Editing a minibinder against a bacterial HAD superfamily hydrolase

The starting design is a 63-residue helical minibinder with no well-defined way of sitting on its target, a bacterial hydrolase of the HAD superfamily. The structures and changes in binding described here are all computed, and none has been checked by measurement.

Target: MLDRPLLVFDFDGVIVDGMNEYWWSASAACAQLTGSQPPSSSEGVPAAFRALRPWIHHGWEMVLMAALLQDRDGLLQRLGVNAFVEAYSDHCSQALQARGWTAPQLQQALEQVRQDAVASHRGDWLARHQPFSGVPERLRSLADDGVDWAVLTTKGRRFTAELLDGFDLHPSLLFGHEDGTKPEVLLRLKSQRPLRGFVEDRRPTLETVLATPGLEAVPCFLADWGYLRPVDRDGLPQGIALLGLSRLASPLAEWP

Starting binder: MNFDDFSDEFEAYEAFRELMQEYMKERGSDMDEDIIYEFYKDFRKNYPNSIDSLADFLEFFMV

Co-folded model of the target and the binder:
């Protein structure tokens, strides 16, 4: 009974495109904070919000970006996305101060909106998530390449399992943030079975993995279809290869 | 980890800050210590008994 090699995938920005949910929850939280109405769902995710996503790390930042995008006199409107992201943290601090807001206040509003949606409108919440084109088909075919696959995510395990079930996707293993940091989980997995690779859309995460004693030789793949800043593709260190959707679909032996 | 295991509030904050900084480092994020302290105060209000609830907090804290 030998375990097959394991190919490990991040979830958000690799398997699932959550932009509809990010925008919906952020704009709903913003509407609660301001006593206004959220934007019409028929307008879709603003291009500027999608362009900002690679810089957004925490939920409160999404709420702040939604506020800035809906403020016709706001800093983001005056600067544009490119100039805004050049001093992202300073501009976020200025925007919080200008509104008399705190980051925890925004985070709490987001948590409330999401908890209510998951509890009372679960079907609508699930429907705001969709897999990236071609990814489900490839994941289902990995057994033909002689590997098992797993999900390793900072999202909660239960939410992730529900989304995977909704996509009819069945990893051999699923690890949420409850299971430890990504390097810690990867070290445990490596001690139990061969790791064929780790696919992630956040370059700093891959760099942290490769800098971890015991993980230096794990093949790391930067998912080119995910939430990448333009600079994330520049000067990739040895051990990290850029992986596009067409290459994802090819046999594992052809991966870089 | 339970907040009652700490000798005082400062020791509990330091443990929280270190855990938050570990999670943020993995994601390539940096956060002002004043903001981390504001989150500590909010976390203690909403999860008064255990830092184990940090996992539940992180579910919504991360994007």
């Amino acid at each position: 009974m030998l375990d097959r090699p394991l190919l490990v995938f991040d979830f958000d920005g690799v398997i699932v495109d959550g932009m509809n949910e990010y925008w919906w929850s952020a704009s709903a939280a913003c509407a609660q904070l301001t006593g206004s109405q959220p934007p019409s769902s028929s307008e879709g995710v603003p291009a500027a919000f999608r362009a900002l996503r690679p810089w957004i790390h925490h939920g409160w930042e999404m709420v702040l970006m939604a506020a800035l995008l809906q403020d016709r006199d706001g800093l983001l409107q005056r600067l544009g996305v490119n100039a805004f992201v050049e001093a992202y943290s300073d501009h976020c601090s200025q925007a919080l101060q200008a509104r008399g807001w705190t980051a925890p206040q925004l985070q709490q509003a987001l948590e409330q909106v999401r908890q209510d949606a998951v509890a009372s409108h679960r079907g609508d919440w699930l429907a705001r998530h969709q897999p990236f084109s071609g990814v489900p088909e490839r994941l289902r075919s990995l057994a033909d390449d002689g590997v098992d696959w797993a999900v390793l995510t900072t999202k909660g395990r239960r939410f992730t399992a529900e989304l995977l079930d909704g996509f009819d996707l069945h990893p051999s293993l699923l690890f949420g943030h409850e299971d430890g940091t990504k390097p810690e989980v990867l070290l445990r997995l490596k001690s139990q079975r061969p790791l064929r690779g780790f696919v992630e859309d956040r370059r700093p995460t891959l760099e942290t993995v490769l800098a971890t004693p015991g993980l230096e030789a794990v093949p790391c793949f930067l998912a080119d279809w995910g939430y990448l800043r333009p600079v994330d593709r520049d000067g990739l260190p040895q051990g990290i290869a850029l992986l596009g959707l067409s290459r994802l679909a090819s046999p594992l032996a052809e991966w870089p | 980890m339970n907040f009652d295991d700490f000798s005082d509030e400062f020791e509990a904050y330091e443990a929280f800050r270190e855990l938050m900084q570990e999670y943020m480092k993995e994601r390539g994020s940096d956060m002002d210590e004043d903001i981390i302290y504001e989150f500590y105060k909010d976390f203690r209000k909403n999860y008064p008994n255990s830092i184990d609830s940090l996992a539940d907090f992180l579910e919504f804290f991360m994007v």

Each mutant is built on the incumbent, the best design so far, and compared with it. Edited positions always belong to the binder.

Consider F60→S, in helix 3, which is predicted to leave binding about where it was. The serine hydrogen-bonds to target Q107 through the backbone, which asks little of the side chain, and with the starting pose so uncertain there are no old contacts to compare. The start remains the incumbent.

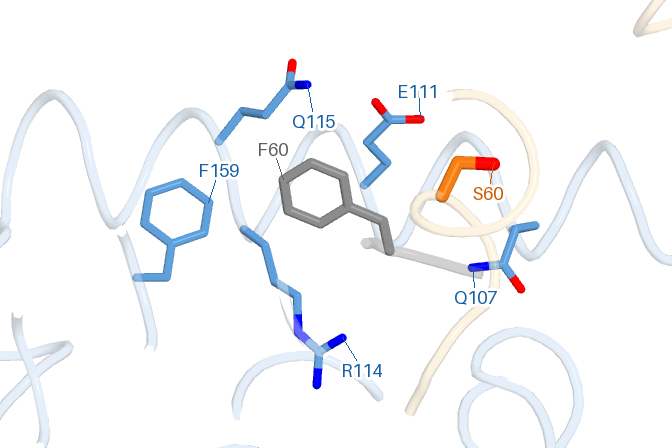
F60→S near target Q107, E111 and F159, with the old side chain gray, the new one orange and target residues blue. Each close-up shows one of several predicted models, with close polar atoms joined by dashes; a bond that most other predictions lack is treated as absent in the text.

The F60→T mutant is expected to associate about as readily as the incumbent. Threonine makes the same backbone bond and also rests against target E111, apparently too small an addition to matter. It is not kept.

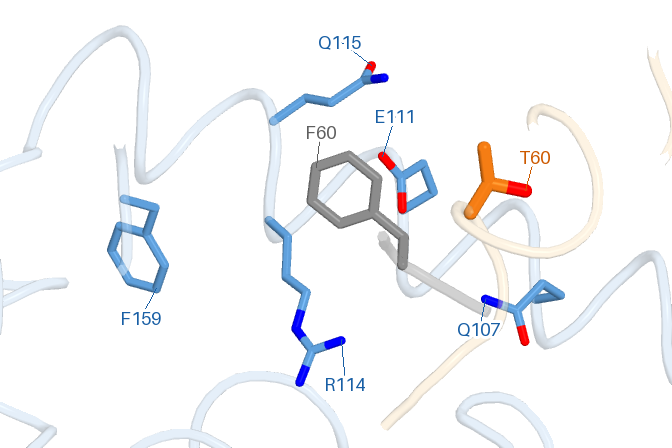
F60→T with target Q107, E111 and F159.

With M31→L, in the loop after helix 1, predicted affinity is neither raised nor lowered. One hydrophobic side chain replaces another, the binder still finds no settled position, and methionine stays.

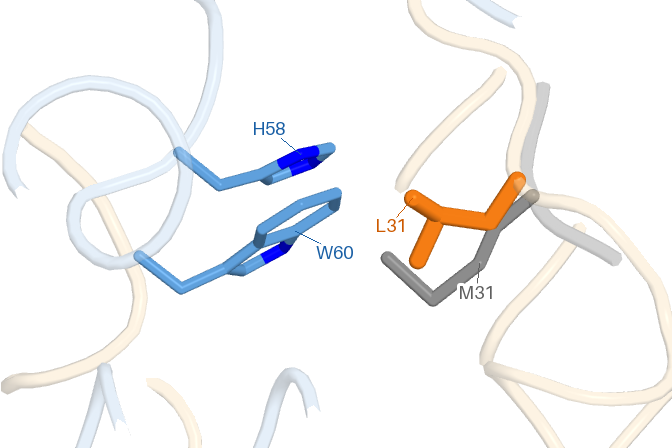
M31→L with target H58 and W60.

The M62→F form, edited next to the C-terminus, performs far better than the incumbent in the prediction. A defined pose emerges, with the phenylalanine against H58 in a target loop. A flat, rigid ring suits a histidine neighbor and probably anchors the tail better than flexible methionine. This becomes the incumbent.

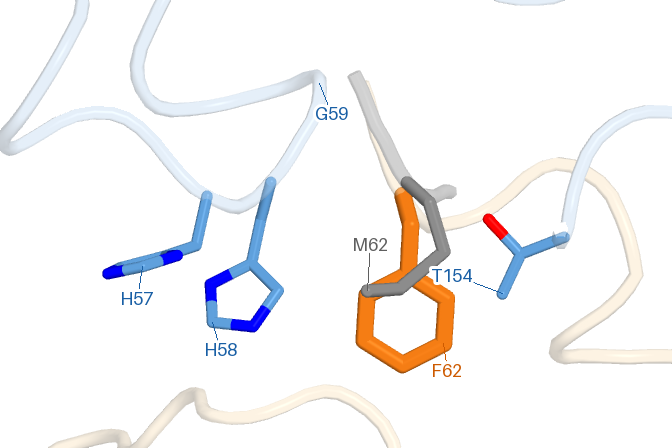
M62→F with target H57, H58, G59 and T154.

With F62→L, the binder is predicted to grip the target worse. Leucine touches target T154 instead of H58, and binder S29 loses its hydrogen bond to that histidine. Binder R27 also ends up near the like charge of target R53. Hydrophobicity alone seems insufficient at 62, and phenylalanine stays.

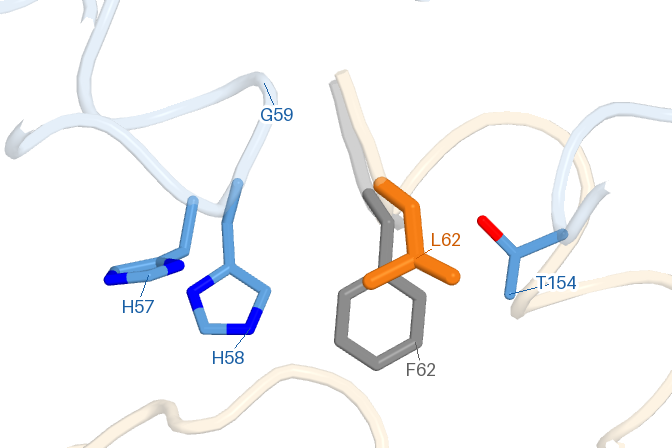
F62→L with target H57, H58, G59 and T154.

As a result of R27→S and F60→Y together, computed affinity decreases. Position 27, in helix 1, only grazes the target with either residue. Tyrosine keeps the contacts of F60 with target Q107 and E111 and adds R114, Q115 and F159, while binder D32 loses a hydrogen bond to target S93. These contacts do not clearly explain the decline, and neither edit can be singled out. Both are dropped.

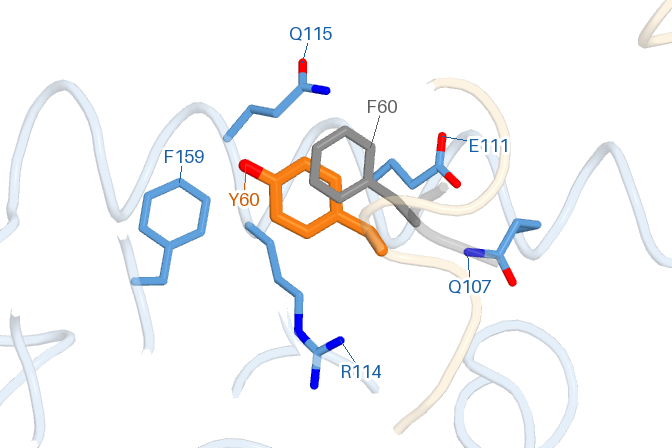
F60→Y with target Q107, E111, R114, Q115 and F159.

Consider R27→S paired with F62→M, which is predicted to worsen binding greatly. Serine again makes only glancing contact. Methionine still reaches target H58, but the bond from binder S29 to H58 goes, as does the backbone pairing of binder V63 with target H57. That fits a need for the ring at 62, although the serine may share the blame. The incumbent stands.

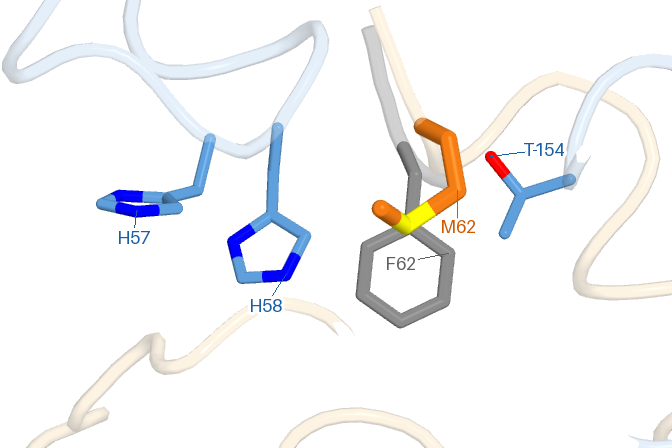
F62→M with target H57, H58 and T154.

The D42→Y mutant, in helix 2, is expected to associate more readily than the incumbent. Aspartate touched only target P104, whereas tyrosine also lies along Q108 and hydrogen-bonds to E111, as binder Y47 now does too. Replacing an acid with a longer hydrogen-bond donor plausibly suits this glutamate-bearing helix, despite some contacts lost elsewhere. Y42 is carried forward.

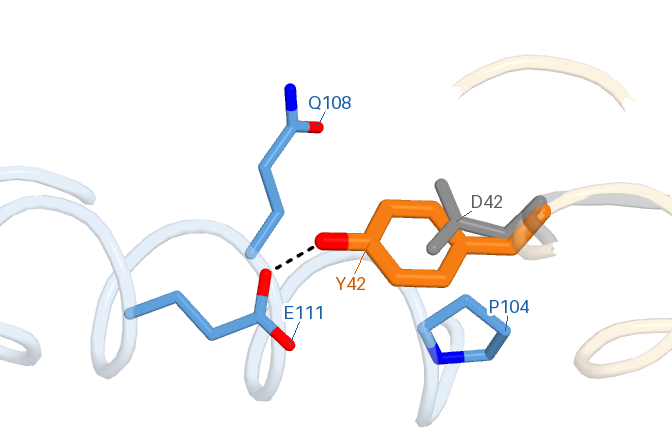
D42→Y with target P104, Q108 and E111, the old binder laid onto the new pose.

When F62→L is made on this background, predicted affinity is sharply lowered. Leucine again trades target H58 for T154, and binder S29 again loses its bond. The new bond from binder Y42 to target E111 goes as well, suggesting that the tail influences how the whole binder sits. The edit is discarded.

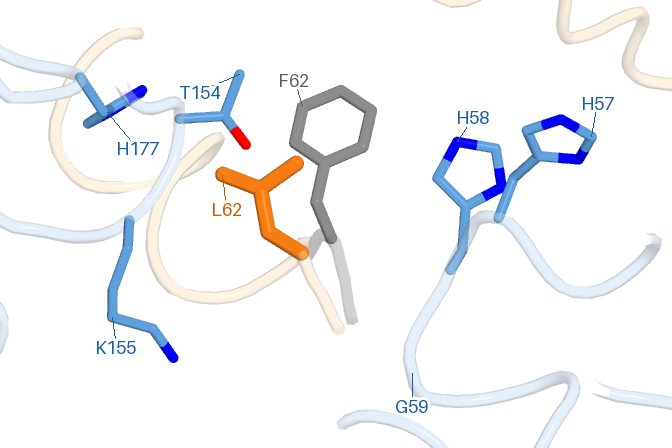
F62→L with target H57, H58, T154, K155 and H177.

The F57→R form, in helix 3, is computed to perform worse than the incumbent. Phenylalanine only brushed target E111, and arginine finds no lasting partner, while binder E22 and E26 slip off target T181 and K182. Perhaps the ring supports the binder's own fold, which a charged residue would do poorly. F57 is retained.

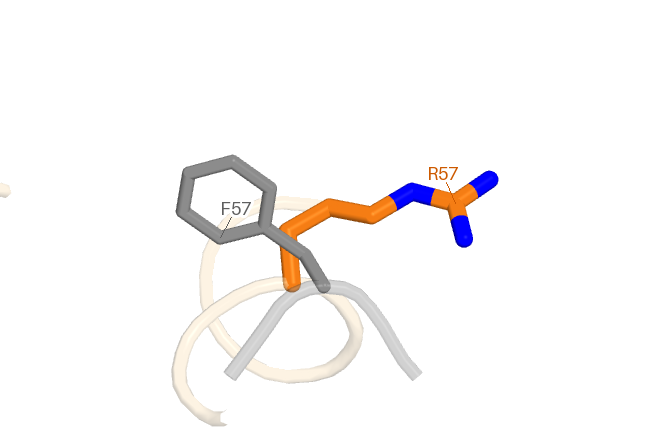
F57→R, with no target residue close enough to draw.

With F62→T, the modelled grip is weaker. The small polar side chain leaves target H58 for K155, and helix 1 loses its contacts with target T181 and K182. Binder E59 gains a hydrogen bond to target H177, which apparently does not compensate. The incumbent is unchanged.

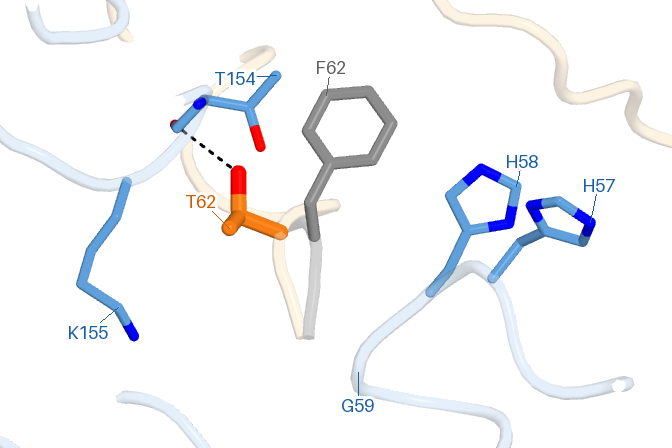
F62→T with target H57, H58, T154 and K155.

As a result of F39→M in helix 2 and Y47→H in the following loop, predicted affinity falls. Methionine meets the same target residues as phenylalanine did, W60, A103, P104 and Q107, and histidine keeps the hydrogen bond to target E111. Binder F60, however, loses touch with target F159. The smaller side chains may fit less snugly, but their effects cannot be separated, and neither is kept.

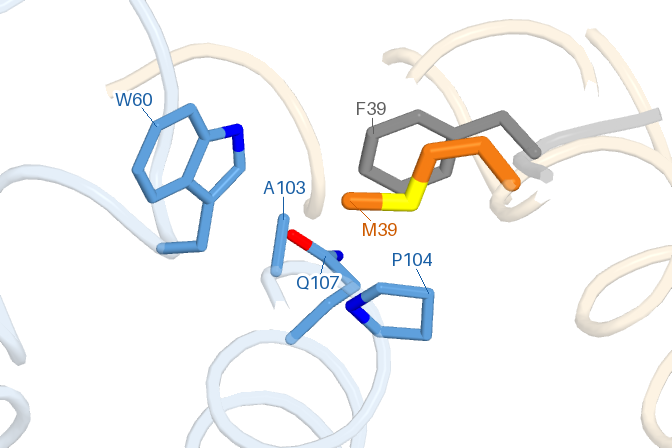
F39→M with target W60, A103, P104 and Q107.

Consider A55→Y with F60→W, both in helix 3, which together are predicted to improve binding. Alanine touched target E178 and made a backbone bond to H177; tyrosine lies against H177, and binder E59 gains a hydrogen bond to it. Tryptophan gives up target Q115 but keeps Q107, E111, R114 and F159. Larger rings may fill these surfaces better, though the credit belongs to the pair. Both enter the incumbent.

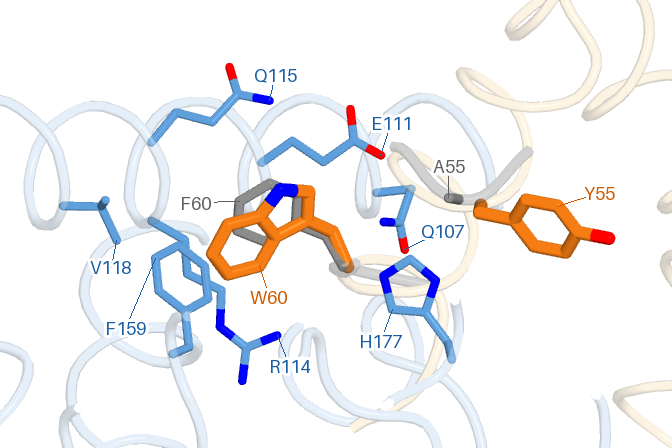
A55→Y and F60→W with target Q107, E111, R114, V118, F159 and H177.

The F62→V mutant is expected to associate far less readily than the incumbent. Valine only skims target H57 and H58, and the bond from binder S29 to H58 is lost once more. Its short, branched side chain probably cannot cover the histidine as a ring does, so phenylalanine stays.

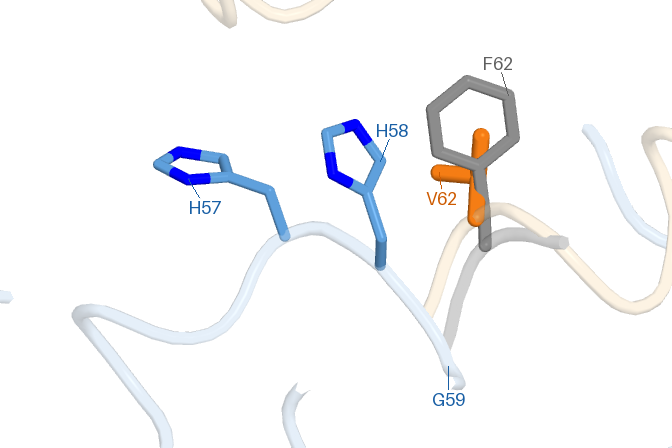
F62→V with target H57, H58 and G59.

With F10→E, in helix 1, computed affinity holds about level. Neither residue makes sustained contact with the target, which is presumably why so drastic a change in chemistry is tolerated. It is not adopted.

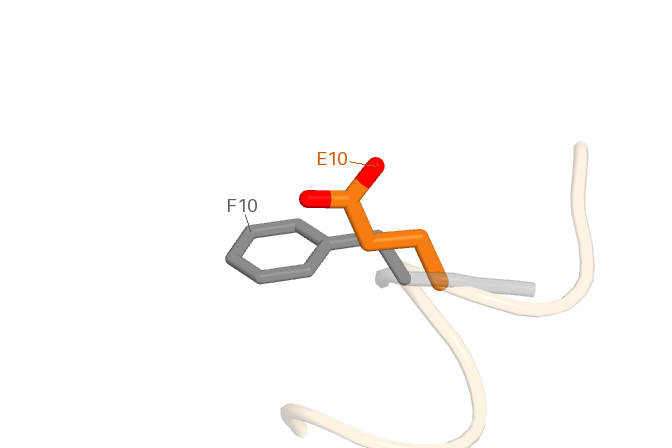
F10→E, with no target residue near enough to show.

The form carrying E26→S and R27→E, at the end of helix 1, is predicted to outperform the incumbent. Serine keeps the hydrogen bonds to the backbone of target K182 and to T205, and rests on T181 instead of K182. Glutamate keeps the arginine's bond to target T154 and adds a salt bridge with K182, while binder Y23, K25 and G28 gain contacts nearby. Moving the acid along by one position and removing a positive charge plausibly suits the lysine, although neither edit is tested alone. Both are kept.

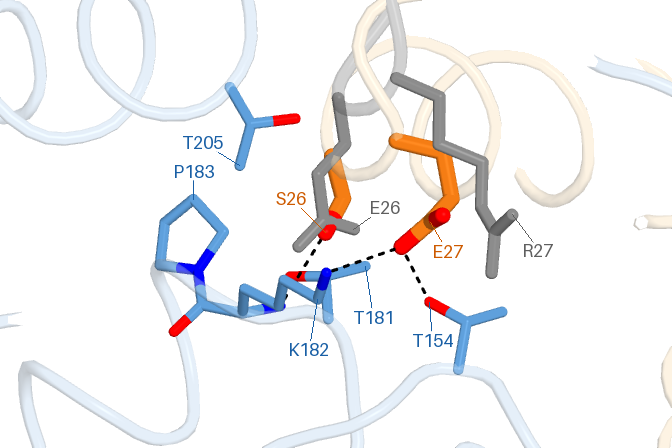
E26→S and R27→E with target T154, T181, K182, P183 and T205.

That mutant is the best overall, carrying E26→S, R27→E, D42→Y, A55→Y, F60→W and M62→F. It has a confidently modelled interface and is predicted to bind far better than the start.

Final binder: MNFDDFSDEFEAYEAFRELMQEYMKSEGSDMDEDIIYEFYKYFRKNYPNSIDSLYDFLEWFFV

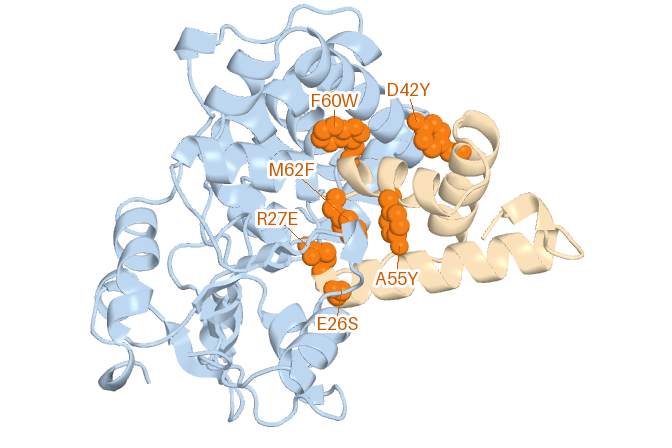
The final complex, target pale blue and binder pale orange, with side chains that differ from the start as orange spheres.

What the predictions favor most clearly is phenylalanine at binder position 62, against target H58. Around it, binder S29 hydrogen-bonds to the same histidine, and binder V63 pairs its backbone with target H57 while nestling among target Y22, R53 and I56. Along the target helix from A103 to V118, they favor aromatics: tyrosine at 42 on its own evidence, with binder F39 and Y47 left in place. Tryptophan at 60, which in the final model also reaches target V118 and W125, is favored jointly with tyrosine at 55 beside target H177. Near target K182, the preferred pair is a small polar residue at 26 and an acid at 27.

The predictions argue against aliphatic or small polar residues at 62, arginine at 57, and shrinking 39 and 47 together. Keeping or adding contacts at an edited position does not by itself secure a better prediction, so it pays to watch what shifts across the rest of the interface.